# Designing a nanobody against a SET domain-containing protein

Target, a SET domain-containing protein from the Microgenomates group: MYLPIKIGLSPTLKIRGIIAVEDICKDQIIERCPILLIEVKQESLIKDTPLNNYIFEWNKEYIAIVLGYGSLYNHSYRPNARYAHNYQDKLTIFRAIKDIKKGEEIFVNYNYVPTSKAKLDLEISSLDKTYNTKRLGKVR

Starting nanobody, numbered sequentially along the chain: QVQLQESGGGLVQPGGSLRLSCAASGSLDDLFYVGWYRQPPGKQREWVATISNVDRTLYADSVKGRFAISRDNAKNTVYLQMNDLKPEDTAVYYCNALHNGDLSWGQGTQVTVSS

The predicted pose of the binder on its target:
Amino acid sequence: MYLPIKIGLSPTLKIRGIIAVEDICKDQIIERCPILLIEVKQESLIKDTPLNNYIFEWNKEYIAIVLGYGSLYNHSYRPNARYAHNYQDKLTIFRAIKDIKKGEEIFVNYNYVPTSKAKLDLEISSLDKTYNTKRLGKVR
Amino acid sequence: QVQLQESGGGLVQPGGSLRLSCAASGSLDDLFYVGWYRQPPGKQREWVATISNVDRTLYADSVKGRFAISRDNAKNTVYLQMNDLKPEDTAVYYCNALHNGDLSWGQGTQVTVSS
């Protein structure tokens, strides 16, 4: 199955981001991501690793690492997509909430609700610094 | 698809309080989040508050400090406690939830704040 996305350089954030490689319609599923569950009691074991910047809340017992490209979508307070967990199938689903043109970056709001303006407790500037230089050499 | 039913709306004086209920047809543990929205007369539906599966709460600036969202898993119900109500809070209030990636809406309950 082909995905309508690629990894690229976020023009505004200067880190890896997810770029549309074709037009994506409003309400289209962009990606169904498998997940890895980690017990909340084990979260302290990953605190000082890069994984700490890529975890998702799952439920009261678990946090998740979202596989596929799922941990690489960047945050915006004006997103063009949203994510939601499917607890039965253990997936995280990324879906467009407006039309997305080829070449646009795909953003979600990390606060769940696309319209939320709540301040993040995550430093976006610290994300993915080890990969930025490698990405710049292959931009489009 | 989850079914959602709002209740608790009514007529109240400015400064008064109401508690809205959103009853879900299944377990709240299967829902990614439950949100409250409202549609004032002649206006577009707007977000009010959300509670996530880890009890993280989020509020629109216009209701922060006056409204409180909570959940009761035993009753599969999410509540919106609305205090210090103002005429601007007059609207049809809707709850919604994400279930398996799909968004479901209730039918709405009318709240009217009038002297």

All structures and binding effects here are model predictions, not experimental findings.

## Y to K at position 33, R to I at position 56

Q: Would this candidate bind more strongly or more weakly than the starting design?

A: Much more weakly, the prediction suggests. Originally, the binder's Y33 (CDR1) rests against target Y112, and its R56 (CDR2) forms a salt bridge with target E57. The candidate has no reliable pose, and losing either the ring or the charge could be responsible.

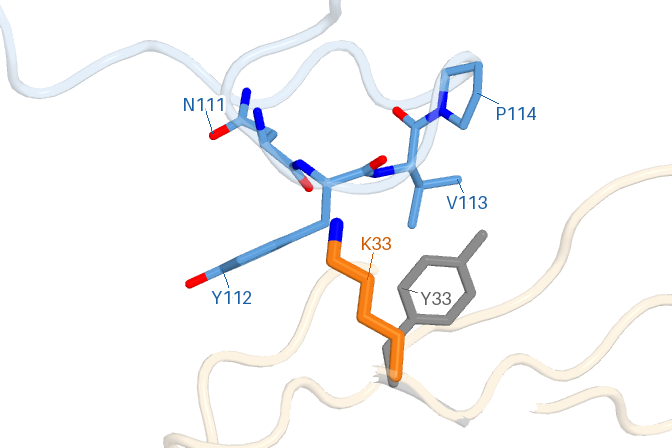
Y to K at position 33, overlaid on the earlier pose near target Y112, with the old side chain gray, the new orange and target residues blue. Only one of the repeated predictions is pictured each time, with dashes for its possible hydrogen bonds; the text counts only contacts that most of the models share.

## D to W at position 29, N to H at position 53

Q: Are these changes harmful or helpful to the complex?

A: Harmful, as modelled. Binder D29 (CDR1) only grazes target Y87, whereas N53 (CDR2) hydrogen-bonds to it and lies against target N59. Histidine may fit that spot poorly, but the new pose is too uncertain to tell.

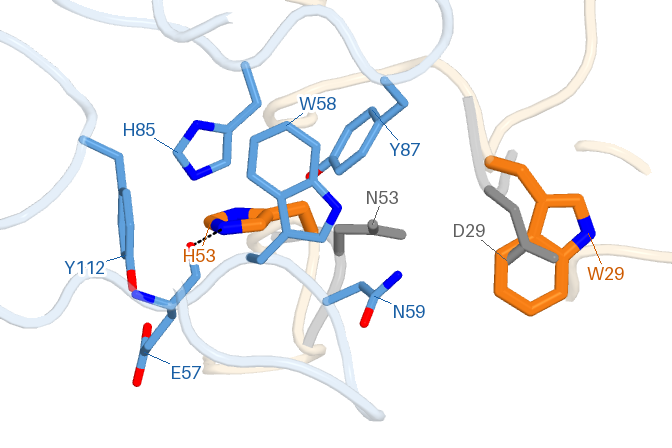
N to H at position 53 and D to W at position 29, with target N59 and Y87.

## F to G at position 32, G to N at position 101

Q: Does this pair improve binding?

A: No, it is predicted to be roughly neutral, and is not kept. Binder F32 (CDR1) covers target Y83, A84, H85 and Y112, contacts that glycine gives up. In CDR3, N101 meets target I93 and hydrogen-bonds to R95, while binder D102 loses its salt bridge to R95. Gains and losses may cancel.

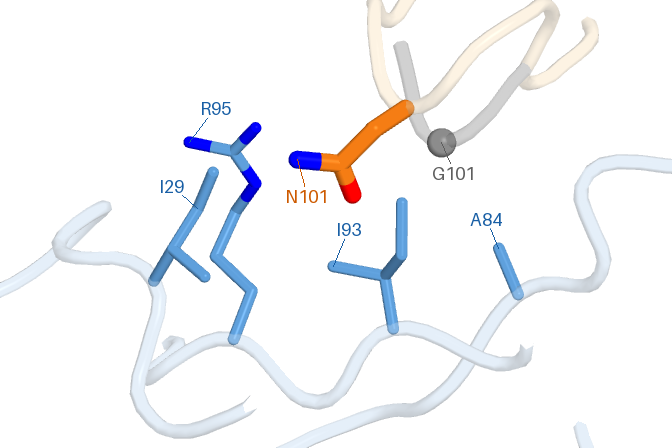
G to N at position 101, with target A84, I93 and R95.

## D to L at position 30, N to D at position 53

Q: Do these changes reduce binding?

A: Yes, predicted binding falls sharply, and no dependable pose emerges. Binder D30 (CDR1) only brushes target Y87. Aspartate at 53 keeps asparagine's shape but adds a charge and cannot donate a hydrogen bond, which may matter beside Y87.

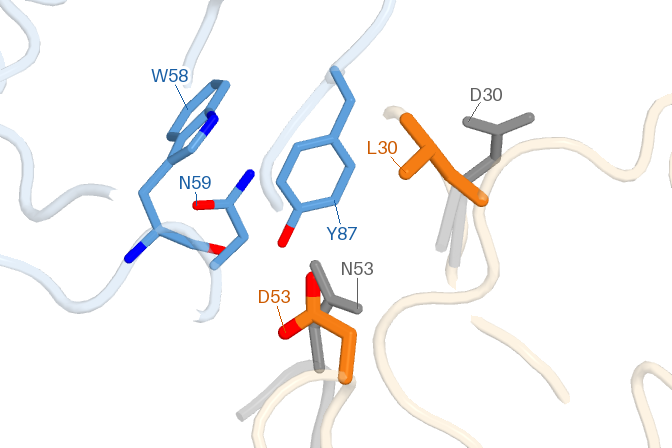
N to D at position 53 and D to L at position 30, overlaid on the earlier pose near target N59 and Y87.

## R to H at position 56, L to K at position 98

Q: Would this be a stronger or a weaker candidate?

A: Far weaker, by prediction, with no trustworthy placement. Mostly uncharged histidine is a poor substitute in the salt bridge to target E57. Binder L98 (CDR3) lies against target R82 and A84, where lysine would plausibly be repelled by the arginine.

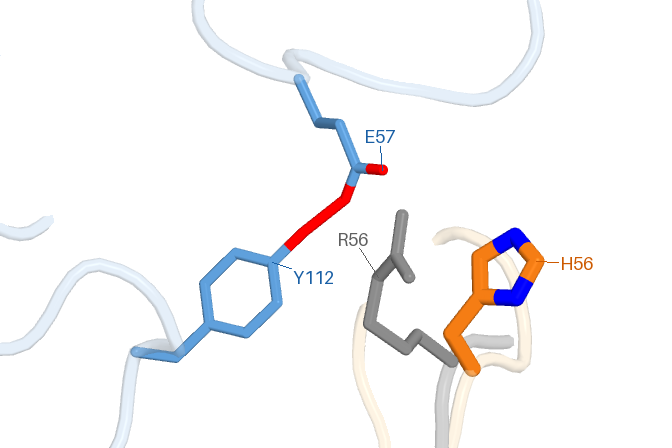
R to H at position 56, overlaid on the earlier pose near target E57 and Y112.

## F to N at position 32, N to Q at position 100

Q: Is this pair harmful or helpful?

A: Neither; it is computed to be roughly neutral, so the starting design stays. Binder N32 still touches target A84 and Y112, and hydrogen-bonds to Y112 and the H85 backbone, perhaps compensating for the lost ring. In CDR3, N100 rests on target N86, while Q100 only skims N86 and Q88. Binder R71 also comes near the like-charged target K60.

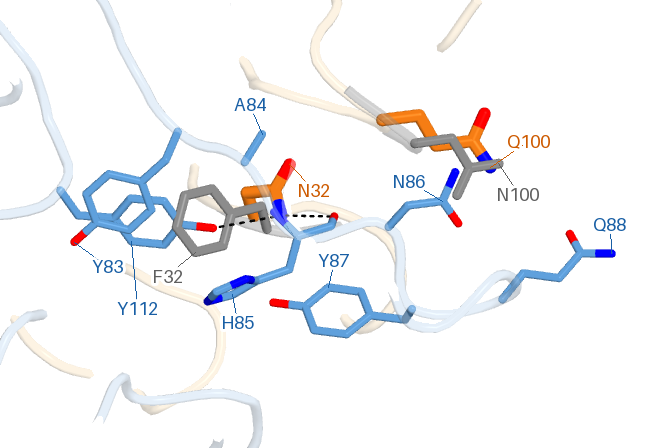
F to N at position 32 and N to Q at position 100, with target H85, N86, Q88 and Y112.

## D to E at position 30, F to L at position 32

Q: Do these CDR1 changes improve binding?

A: No, they make predicted binding much worse. Binder D30 has little contact to lose, while leucine replaces the ring lying on target Y83, A84, H85 and Y112. Yet candidates with glycine or asparagine at 32 hold up, so ring loss alone is no explanation, and the uncertain pose offers none.

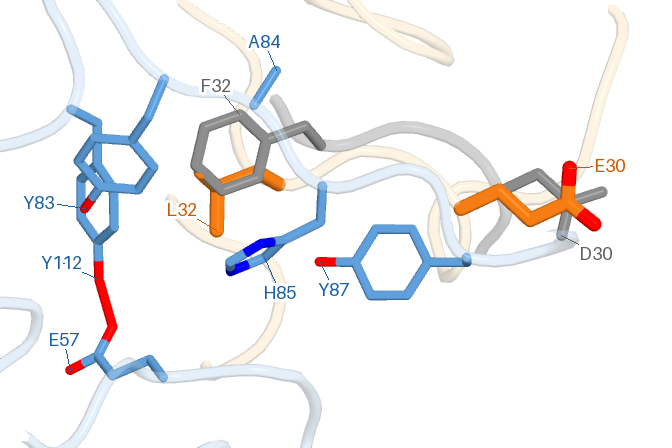
F to L at position 32 and D to E at position 30, with target H85, Y87 and Y112.

## F to L at position 32, L to W at position 98

Q: Does this pair reduce binding?

A: Yes, greatly in the model, which cannot place the binder with confidence. Tryptophan may be too bulky against target R82 and A84. Binder L32 also recurs, though never on its own.

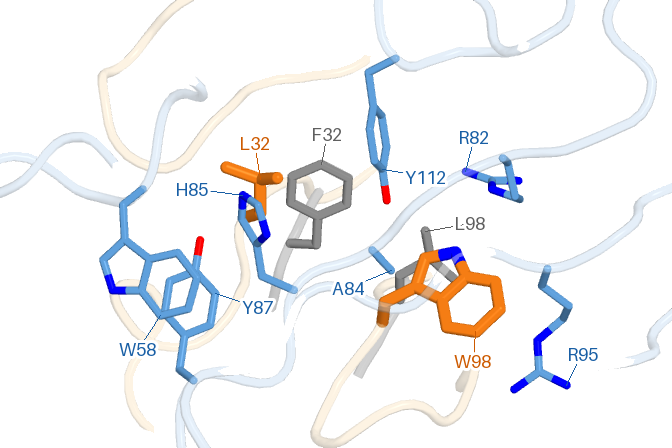
F to L at position 32 and L to W at position 98, with target R82, A84 and Y112.

## V to D at position 54, R to T at position 56

Q: Would these CDR2 changes make a stronger or a weaker candidate?

A: A much weaker one, the model indicates, without a settled pose. Binder V54 sits against target N59 and K60. Adding an acid while removing the arginine that pairs with target E57 may leave the loop too negative.

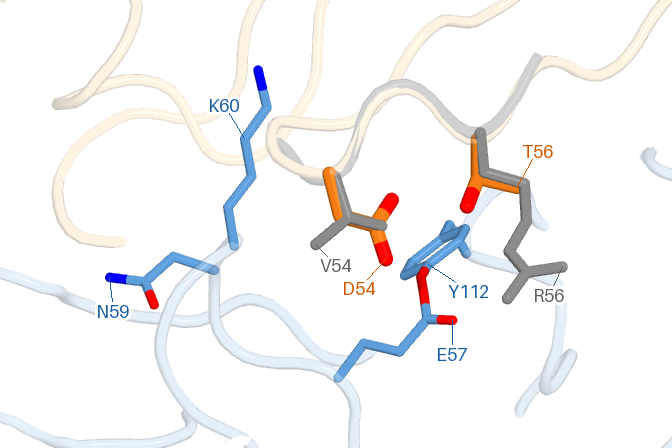
V to D at position 54 and R to T at position 56, overlaid on the earlier pose near target E57, N59 and K60.

## F to Y at position 32, L to D at position 98

Q: Are these changes harmful or helpful?

A: Helpful, as predicted, and this becomes the best design so far. Binder Y32 keeps a ring against target H85 and Y112, now meets Y87, and hydrogen-bonds to E57. Like leucine, D98 touches target A84, but it adds a salt bridge to R82 and a hydrogen bond to Y112. Both changes supply polar partners, so either could drive the gain.

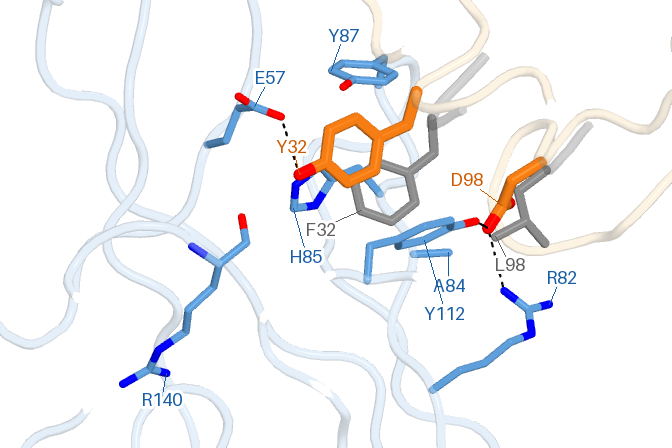
F to Y at position 32 and L to D at position 98, with target E57, R82 and Y112.

## L to K at position 31, Y to F at position 32, D to N at position 98

Q: Do these changes improve on the best design so far?

A: No, predicted binding worsens. Binder K31 (CDR1) presses closer to target Y87 than leucine does, but F32 loses the E57 hydrogen bond and most ring contacts. N98 keeps the bond to target Y112 without the R82 salt bridge. The hydroxyl, the charge or both probably matter.

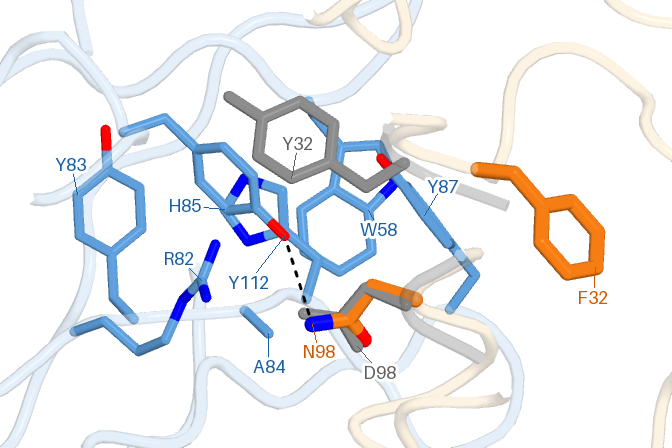
Y to F at position 32 and D to N at position 98, with target R82, Y87 and Y112.

## T to I at position 57, D to E at position 102

Q: Does this pair reduce binding?

A: No, predicted binding increases, and both changes are carried forward. Binder position 57 (CDR2) makes no lasting contact either way, and E102 (CDR3) preserves the salt bridge to target R95. Binder Y32 and R56 gain packing against target Y83 and E57 respectively, while D98 loses its bond to Y112. These shifts do not clearly explain the gain.

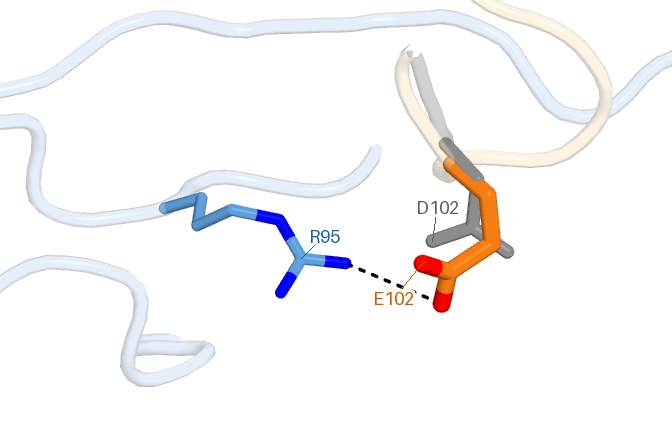
D to E at position 102, with target R95.

## Y to F at position 33, D to G at position 55, G to A at position 101

Q: Would this candidate be stronger or weaker?

A: Stronger, the prediction suggests, making it the best design so far. Binder F33 still rests on target Y112, and G55 (CDR2) gives up a salt bridge to target K60. A101 keeps glycine's backbone bond to target R95, nestles against A84 and I93, and bonds backbone to backbone with H85. Binder D98 regains its bond to target Y112, and N100 gains one to Q88. A snugger CDR3 may be the reason.

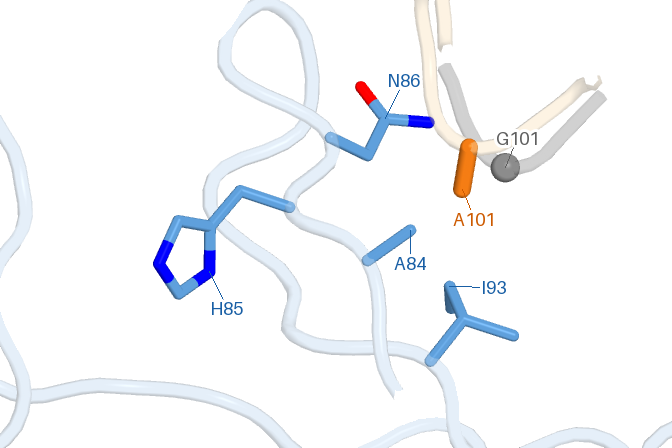
G to A at position 101, with target A84, H85 and I93.

## T to S at position 50, N to Q at position 100

Q: Are these changes harmful or helpful?

A: Helpful, as computed, and both are kept. Binder S50 (CDR2) loses most of threonine's contact with target V113. Q100 still lies on target N86, now bonds to it through its own backbone, and reaches the backbones of Y87 and Q88. Glutamine makes little contact in the earlier N32 candidate, so any benefit seems to depend on its surroundings.

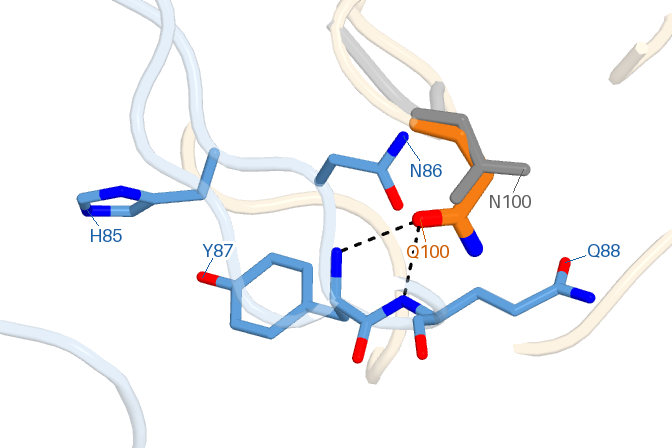
N to Q at position 100, with target N86, Y87 and Q88.

## S to F at position 52, D to T at position 98

Q: Does this pair improve binding?

A: No, it makes predicted binding worse. Binder S52 (CDR2) only grazes target E57, while F52 settles against target Y112. However, T98 loses the salt bridge to target R82 and the bond to Y112, which probably outweighs the added packing.

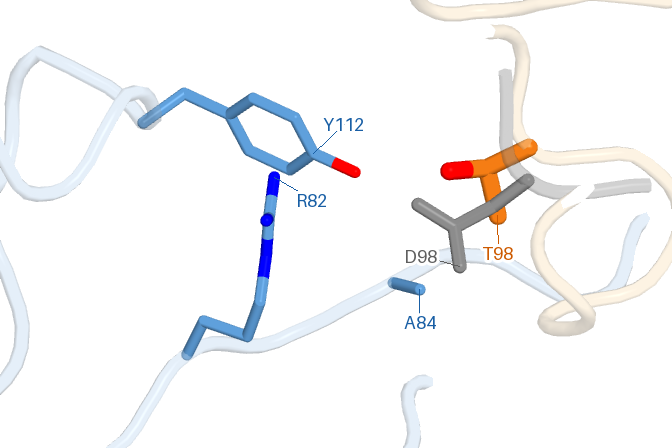
D to T at position 98, with target R82, A84 and Y112.

## Y to S at position 32, N to R at position 53

Q: Do these changes reduce binding?

A: Yes, the predicted drop is large. Binder S32 retains only the contact with target Y112, losing E57, H85 and Y87. R53 still touches target N59 and Y87, but lacks asparagine's hydrogen bonds to Y87 and the W58 backbone. Both losses plausibly contribute.

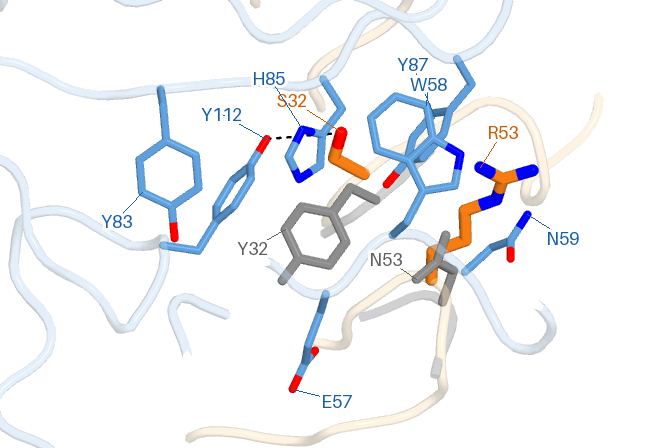
Y to S at position 32 and N to R at position 53, with target E57, W58, Y87 and Y112.

## The best design and what the target favors

The best design overall carries Y32, F33, S50, G55, I57, D98, Q100, A101 and E102. Its modelled interface is confident, and its predicted binding is far better than at the start.

Final sequence: QVQLQESGGGLVQPGGSLRLSCAASGSLDDLYFVGWYRQPPGKQREWVASISNVGRILYADSVKGRFAISRDNAKNTVYLQMNDLKPEDTAVYYCNADHQAELSWGQGTQVTVSS

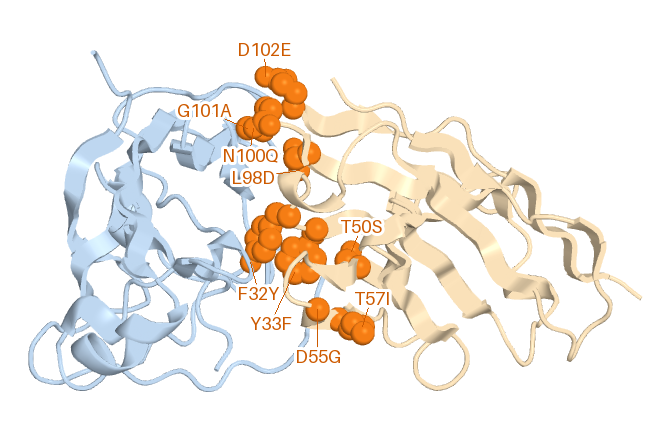
The final complex, with the target pale blue, the binder pale orange and the changed side chains as orange spheres.

In CDR1 and CDR2, the predictions favor tyrosine at 32, bonding to target E57 among H85, Y87 and Y112, and an aromatic ring at 33 against Y112. They also favor asparagine at 53 for hydrogen bonds and arginine at 56 opposite target E57. Binder V54 supplies packing on target N59 and K60, and W47 and L58 on V113, while the salt bridge from position 55 appears dispensable.

In CDR3, they favor acids at 98 and 102 facing target R82 and R95, glutamine at 100 along the N86 to Q88 loop, and a small alanine at 101 against A84 and I93.

Because changes always come in groups, individual effects remain inferences. Still, the predictions argue against replacing N53 or R56, placing leucine at 32, giving up Y32 or D98 once present, or putting a positive or bulky side chain at 98.